# Designing a nanobody against the YjeF N-terminal domain of Nnr

The target was the YjeF N-terminal domain of Nnr, a bifunctional NAD(P)H-hydrate repair enzyme from Methanospirillum hungatei JF-1. The site consisted mainly of helices and neighbouring loops, and the binder was a 119-residue nanobody.

Target sequence: MRRIDQNAQALGISGLELMESAGTGLAMAARQYQPGKILILCGSGNNGGDGMVAARHLAGEADITVFWYDSGRQTDSTRTQLQRLLSCSVTSIPFRSRDDLIEHTRIFQDTDLIIDALLGTGGTGSVREPVRTCIEFANNAKAPILSADLPSPGIIPDRICAFHRAKTEGAHIYGIGIPLLAEI

Starting nanobody: QGQLVESGGGLVQPGGSLRLSCADAGSTFSSYLMAWYRQAPGKERELVARIKHSGRAEYADFVKGRFTISRDNAKSTLYLQMNSLKPEDTAMYYCARWVFSEDSLEVYWGQGTRVTVSA

The predicted pose of the binder on its target:
């Protein structure tokens, strides 16, 4: 993934364009569940931005809640996507602490699909609070979990939408610049 | 909230098998994540395996390939099939479930069932 991102930037493809492609693929994967309500869990990094793009594409098709980690250190691309959500029919709820998560347990119970966009390739060993509690809440929901790119550490995914072919064994790869020849 | 009741423990020789069961005696099987934990004498309680409502499961590294967690949501019952048992598997085995309340995620423990693997 890092080499592909570096090559795209060398060709003048912006991080926002890559994020748009990733979020479009994630939205396509989510549609296969035909969900009425979707909870999208967004971290502060670019994986969270991918989730926010998916939210924008799914707005109007489902009841979308974006539950996003307000670390104060969002990447520029992710901050842009968060701003774009303000003009969409999407419920946007920040969380900064475990207390914020505890006050919103109902949104985990009342959803048809959870999209895990919390931590991508930047995740390391142990996950810190409040993201750790968010992950545990997701695993305790009845809804299936669709992970963006790679499952966040501690998530038990039902499906993975990888943004690059063969990145994760068993992953479903959804349409991000992948040639249609794989279908023939 | 229901009471968790484990069964199926006992004395077994190394290489043997046991099947643990955990029945939820409550009227609602509202927990969507369930787990088996174990505690050997003088040690901390440790995760053995977790299983979601969907049946997707995760295992601790030390049990990979030997144990299988499963659940029957219709019977409100959790299982742990333990094969190729080793003396280090000797422990009290506990069933756990998590339940969303209005403002928290609460864990409930069973009383445990003893497994002894003796040479």
């Amino acid at each position: 993934m890092r080499r592909i991102d570096q090559n795209a930037q060398a060709l003048g493809i912006s991080g926002l364009e890559l994020m748009e492609s990733a979020g479009t693929g994630l939205a396509m994967a989510a549609r296969q569940y035909q969900p009425g309500k979707i909870l999208i869990l967004c971290g502060s990094g670019n994986n969270g931005g991918d989730g926010m793009v998916a939210a924008r594409h799914l707005a109007g098709e489902a009841d979308i809640t974006v539950f996003w980690y307000d670390s104060g250190r969002q990447t520029d691309s992710t901050r842009t996507q968060l701003q774009r959500l303000l003009s969409c029919s999407v419920t946007s709820i920040p969380f900064r602490s475990r207390d914020d998560l505890i006050e919103h347990t109902r949104i985990f119970q009342d959803t048809d699909l959870i999209i895990d966009a919390l931590l991508g390739t930047g995740g390391t060993g142990s996950v810190r609070e409040p993201v750790r509690t968010c992950i545990e809440f997701a695993n305790n929901a009845k809804a299936p979990i669709l992970s963006a790119d790679l499952p966040s550490p501690g998530i038990i995914p039902d499906r993975i939408c990888a943004f690059h072919r063969a990145k994760t064994e068993g992953a479903h790869i959804y349409g991000i610049g992948i040639p249609l020849l794989a279908e023939i | 909230q229901g009471q968790l009741v484990e069964s199926g423990g006992g004395l077994v020789q190394p290489g043997g098998s046991l099947r643990l069961s955990c029945a939820d005696a409550g009227s609602t099987f509202s927990s969507y994540l369930m787990a088996w934990y174990r505690q050997a004498p003088g040690k901390e309680r440790e995760l053995v395996a977790r299983i979601k409502h969907s049946g997707r499961a995760e295992y601790a590294d030390f049990v990979k390939g030997r144990f299988t967690i499963s659940r029957d949501n219709a019977k409100s019952t959790l299982y742990l099939q333990m094969n190729s048992l080793k003396p280090e598997d000797t422990a009290m085995y506990y069933c756990a479930r998590w339940v969303f309340s209005e403002d928290s995620l609460e864990v409930y423990w069973g009383q445990g069932t003893r497994v002894t693997v003796s040479a």

Numbering is sequential along each chain, with no antibody scheme. Initially, CDR1 lay against target Asn140 and Lys142, CDR2 mainly against target Gly154 to Asp158, and CDR3 against target Thr105, Gln109, Phe137 and Asn140. All structures and binding effects were computational predictions, not experimental measurements. Each design was compared with the baseline, the best design so far.

## D103M

Binder Asp103 only grazed target Ile102 and Thr105. With methionine, predicted binding was essentially unchanged, and the change was dropped. Met103 merely brushed target Ile102, probably burying too little surface to matter.

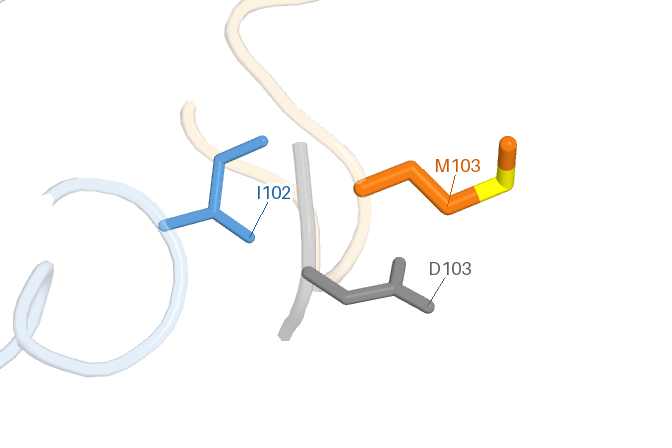
D103M near target Ile102, with the old binder overlaid on the new pose (old side chain gray, new orange, target blue). In every panel, a dashed line is a polar contact in that particular model; the text follows the consensus of the predictions, so the two can differ.

## E58L and F100H

Binder Glu58 rested on target Ile156, and binder Phe100 on target Thr105, Gln109, Phe137 and Asn140. This design ranked lower. Leu58 added contact with target Gly154, while His100 hydrogen-bonded to target Gln109 and Asn140 but left Phe137. Lost aromatic packing may have outweighed the new bonds, although neither change was tested alone.

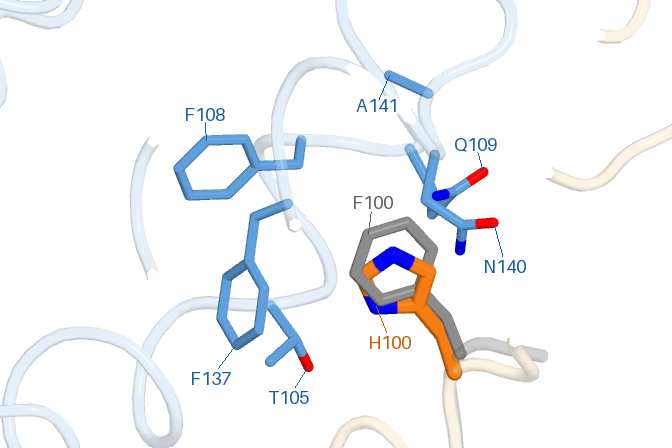
F100H among target Thr105, Phe108, Gln109, Phe137 and Asn140.

## R50L and H53D

Binder Arg50 formed a salt bridge with target Glu136 and a hydrogen bond to the target Gly154 backbone; binder His53 touched target Lys142. The pair ranked far worse. No reliable pose emerged, so any explanation, such as losing arginine's polar contacts, remained tentative.

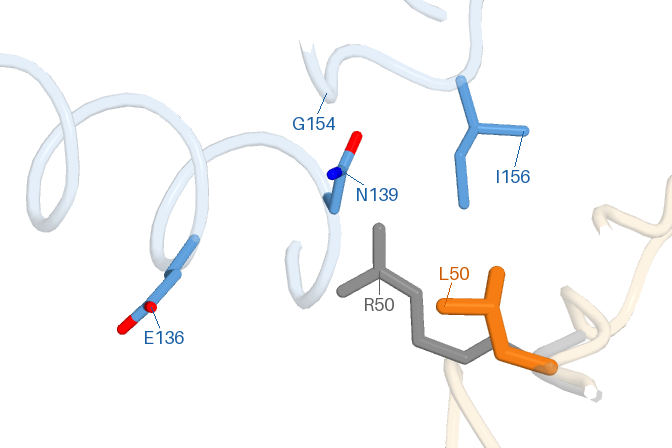
R50L with target Glu136, Asn139, Gly154 and Ile156.

## R50T

Here binder Arg50, the partner of target Glu136 and Gly154, was replaced alone. Predicted binding was greatly reduced, and the nanobody could not be placed with confidence. Threonine presumably lacked the reach and charge to stand in for arginine.

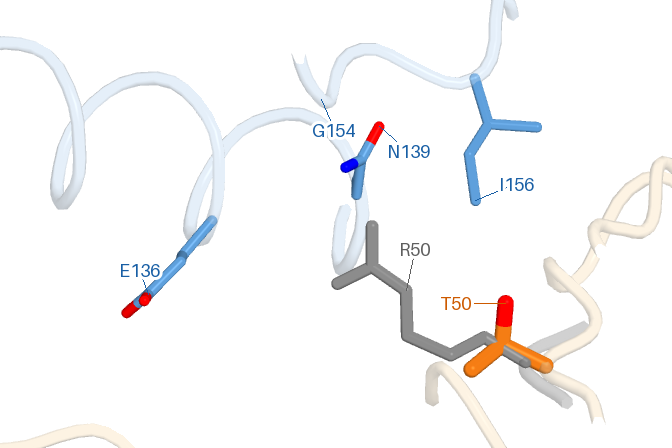
R50T with target Glu136, Asn139, Gly154 and Ile156.

## L33F and D103N

Binder Leu33 lay against target Asn140, while binder Asp103 skimmed target Ile102 and Thr105. The modelled interface deteriorated. Asn103 stayed peripheral and Phe33 additionally reached target Asn139 and Ile156, but binder Arg50 lost its salt bridge and binder Trp98 left target Asn140. The larger ring may have displaced its neighbours, though its effect was not isolated.

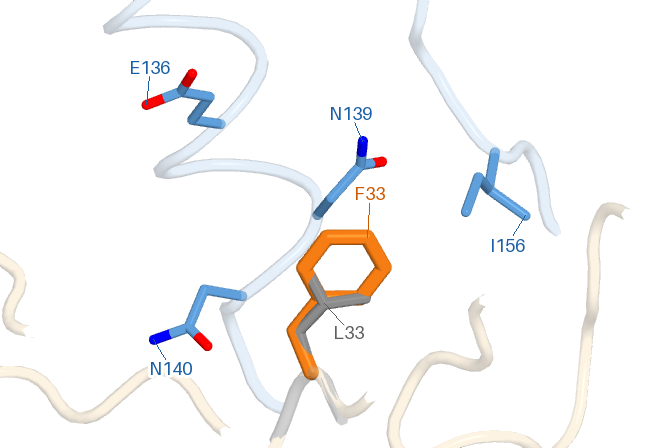
L33F with target Glu136, Asn139, Asn140 and Ile156.

## H53Y

In CDR2, binder His53 leaned on target Lys142. Tyrosine ranked slightly higher, and this design replaced the starting nanobody as the baseline. Tyr53 kept the same partner; perhaps its larger ring covered the lysine's hydrocarbon stem better.

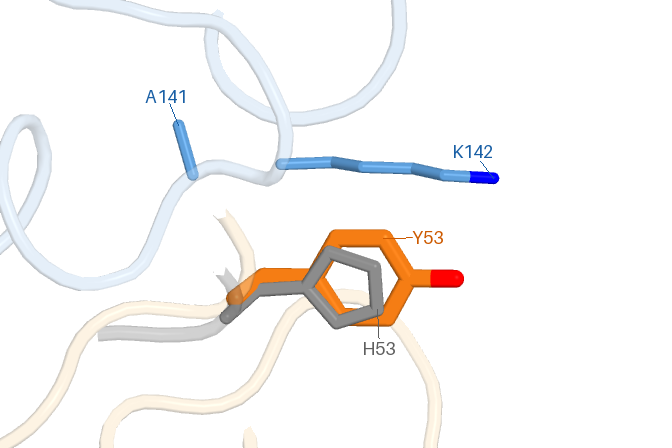
H53Y beside target Ala141 and Lys142.

## R50T and E102Q

In the new baseline, binder Arg50 rested on target Ile156, and binder Glu102 grazed target Ile102 and Thr105. Together, the changes were predicted to destabilize the complex greatly. Thr50 scarcely reached target Ile156, and Gln102 remained marginal. Since R50T had already been damaging alone, it was the likely cause.

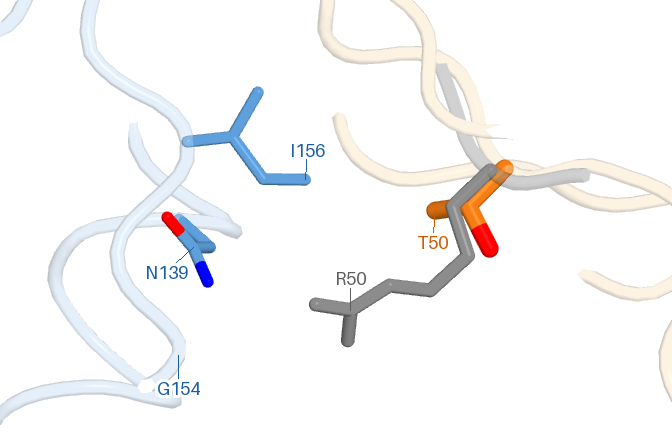
R50T with target Asn139, Gly154 and Ile156.

## D103Y

Binder Asp103 now had only a glancing contact with target Ile102. Tyrosine ranked about the same and was not kept. Its ring made equally little contact, again suggesting a position at the rim of the interface.

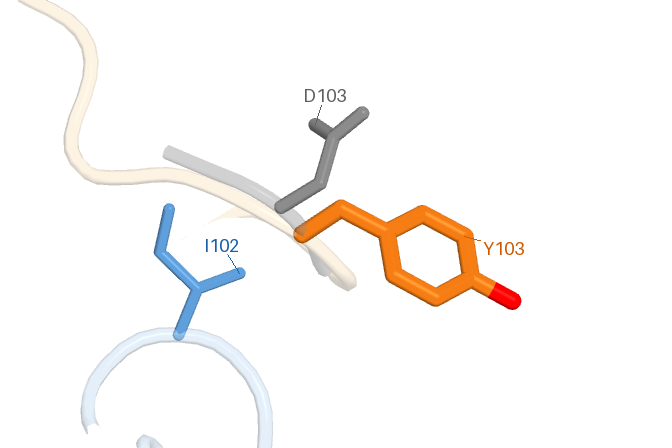
D103Y near target Ile102.

## R50F and K52T

Binder Arg50 and Lys52 both touched target Ile156. Lys52 also bonded to that residue's backbone, contacted target Asn139 and formed a salt bridge with target Asp158. The design ranked far lower and gave no dependable pose. Removing two long, positive side chains near an acidic residue plausibly unseated CDR2, but the share due to K52T was unknown.

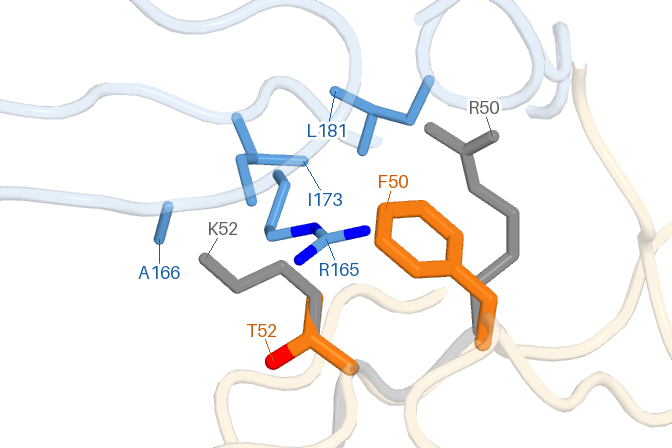
K52T and R50F with target Arg165, Ala166, Ile173 and Leu181, the old binder overlaid on the new pose.

## E102P

Binder Glu102, in CDR3, lightly touched target Ile102 and Thr105. Proline reduced predicted binding. Pro102 still brushed target Ile102, so the contacts explained little; proline's constrained backbone may have suited the loop poorly.

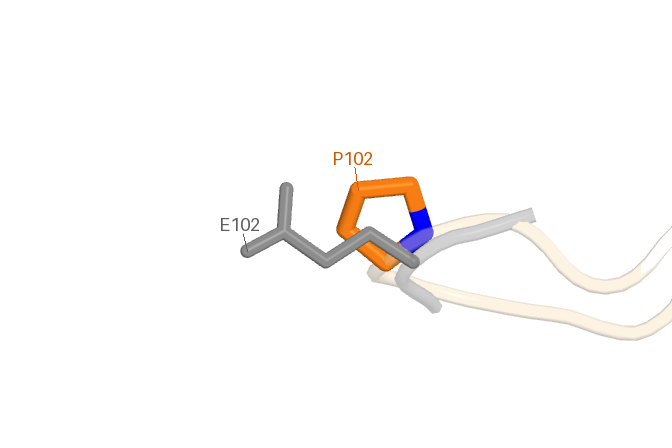
E102P, with no target residue near enough to draw.

## S31T

Binder Ser31, in CDR1, just reached target Asn140 and Lys142. The change left predicted binding about unchanged, and the baseline stood. Thr31 settled against target Lys142 and binder Arg56 gained a salt bridge to target Asp158, but binder Leu33 lost its packing against target Asn140. These effects may have cancelled.

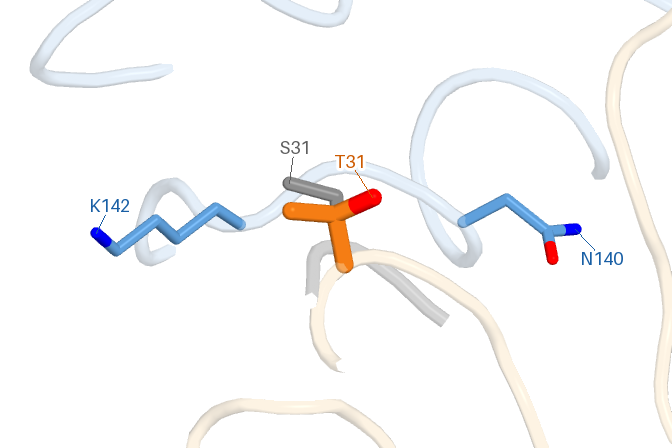
S31T beside target Asn140 and Lys142.

## L33Y

Binder Leu33 met target Asn140 through both packing and a backbone hydrogen bond. With tyrosine the design ranked far worse, and no trustworthy pose was found. Taken with the design containing L33F, this suggested too little room for an aromatic ring.

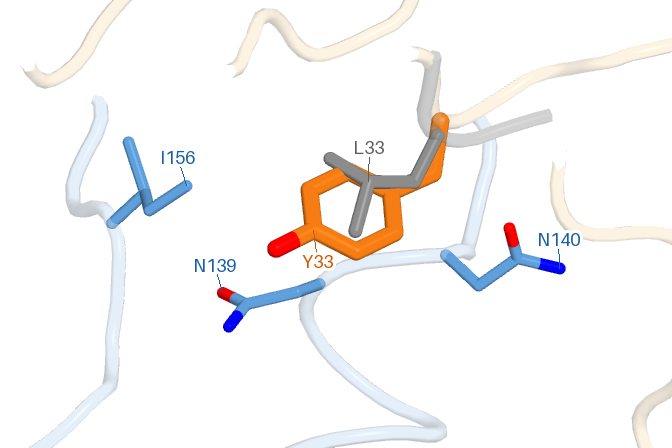
L33Y with target Asn139, Asn140 and Ile156.

## S104G

Binder Ser104, in CDR3, made faint contact with target Ile102. The modelled interface improved, and S104G joined H53Y in the baseline. Gly104 only grazed target Ile102 and Phe137, but binder Tyr32 and Leu33 gained packing against target Asn140 and Asn139, respectively. Glycine's backbone freedom may have let the nanobody settle more closely.

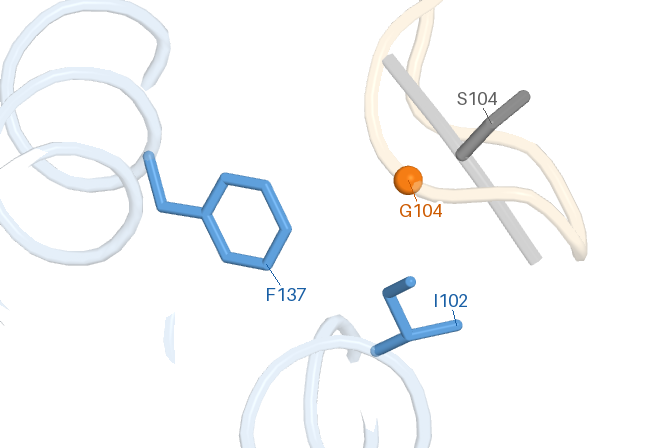
S104G near target Ile102 and Phe137.

## S101T

Binder Ser101 had no consistent target contact. Threonine ranked level with the baseline and was not retained. Thr101 brushed target Thr105, probably too lightly to matter, and a new hydrogen bond from binder Ser30 to target Gln109 brought no evident net benefit.

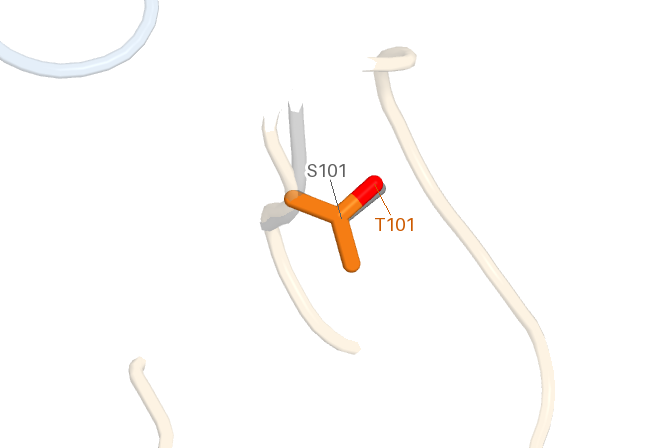
S101T, with no target residue within drawing distance.

## A57F and F100Q

Binder Ala57 skimmed target Ile156, while binder Phe100 spanned target Thr105, Gln109, Phe137 and Asn140. Predicted binding was sharply reduced. Phe57 remained marginal, and Gln100 kept only target Thr105 and Phe137. Losing the ring at position 100 was a plausible cause, though A57F could have contributed.

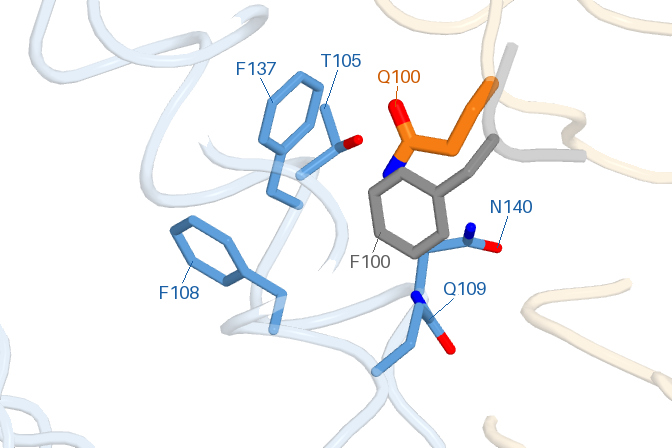
F100Q among target Thr105, Phe108, Gln109, Phe137 and Asn140.

## Y32H and G104S

Binder Tyr32 covered target Asn140, Ala141 and Lys142; binder Gly104 grazed target Ile102 and Phe137. The modelled interface deteriorated severely. His32 lost target Ala141, and binder Leu33 lost target Asn139 and its backbone bond to Asn140. Restoring Ser104 probably undid the earlier gain, but histidine's part could not be separated.

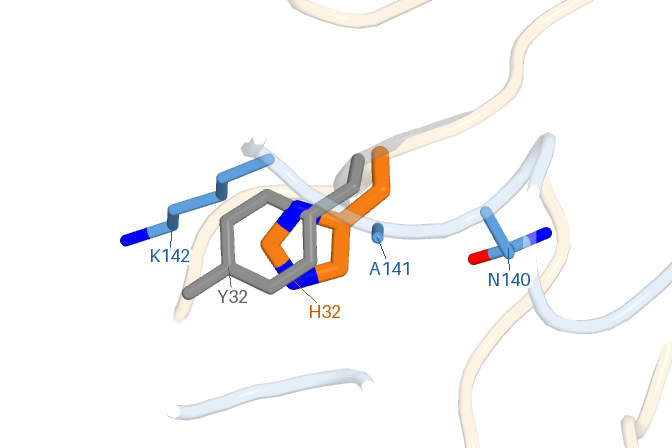
Y32H beside target Asn140, Ala141 and Lys142.

## F29S and Y32S

Binder Phe29 had no lasting target contact, while binder Tyr32 lay across target Asn140 to Lys142. This design ranked slightly better and became the baseline. Ser29 remained out of contact, whereas Ser32 touched target Asn140 and hydrogen-bonded to its backbone. Binder Arg56 also gained a bond to the target Ile184 backbone. These bonds may have offset the lost packing, but neither change could be credited alone.

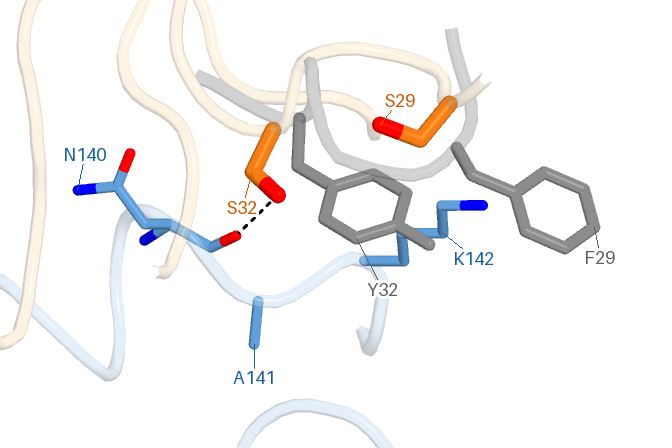
Y32S and F29S with target Asn140, Ala141 and Lys142.

## The design carrying F29S, Y32S, H53Y and S104G

The best design overall ranked far higher than the start, and its interface was predicted with confidence.

Final nanobody: QGQLVESGGGLVQPGGSLRLSCADAGSTSSSSLMAWYRQAPGKERELVARIKYSGRAEYADFVKGRFTISRDNAKSTLYLQMNSLKPEDTAMYYCARWVFSEDGLEVYWGQGTRVTVSA

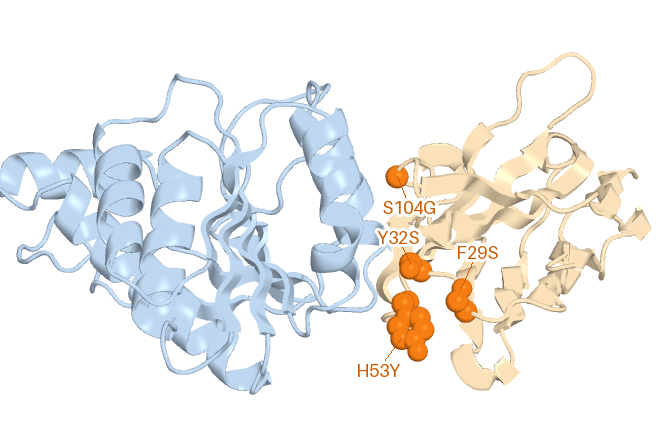
The final complex, with the target pale blue, the binder pale orange and the changed side chains as orange spheres.

## What the predictions favored

At the target loop from Gly154 to Asp158, the predictions favored long, positive side chains. Binder Arg50 bonded to the target Gly154 backbone and lay against Ile156; its initial salt bridge did not persist. Binder Lys52 paired with target Asp158, supported by hydrogen bonds from binder Ser54 and Arg56.

On the helices, the models placed hydrophobic binder residues Phe100 and Leu105 against target Phe137 and Asn140. Binder Ser32 and Leu33 also held Asn140, combining compact side chains with hydrogen bonds involving backbone atoms. The predictions favored glycine at binder position 104 and, slightly, tyrosine at 53 against target Lys142.

They argued against replacing binder Arg50, adding tyrosine at 33 or putting proline at 102. Paired changes also cautioned against phenylalanine at 33 and polar residues at 100. Larger side chains at binder positions 31, 101 and 103 offered no predicted advantage.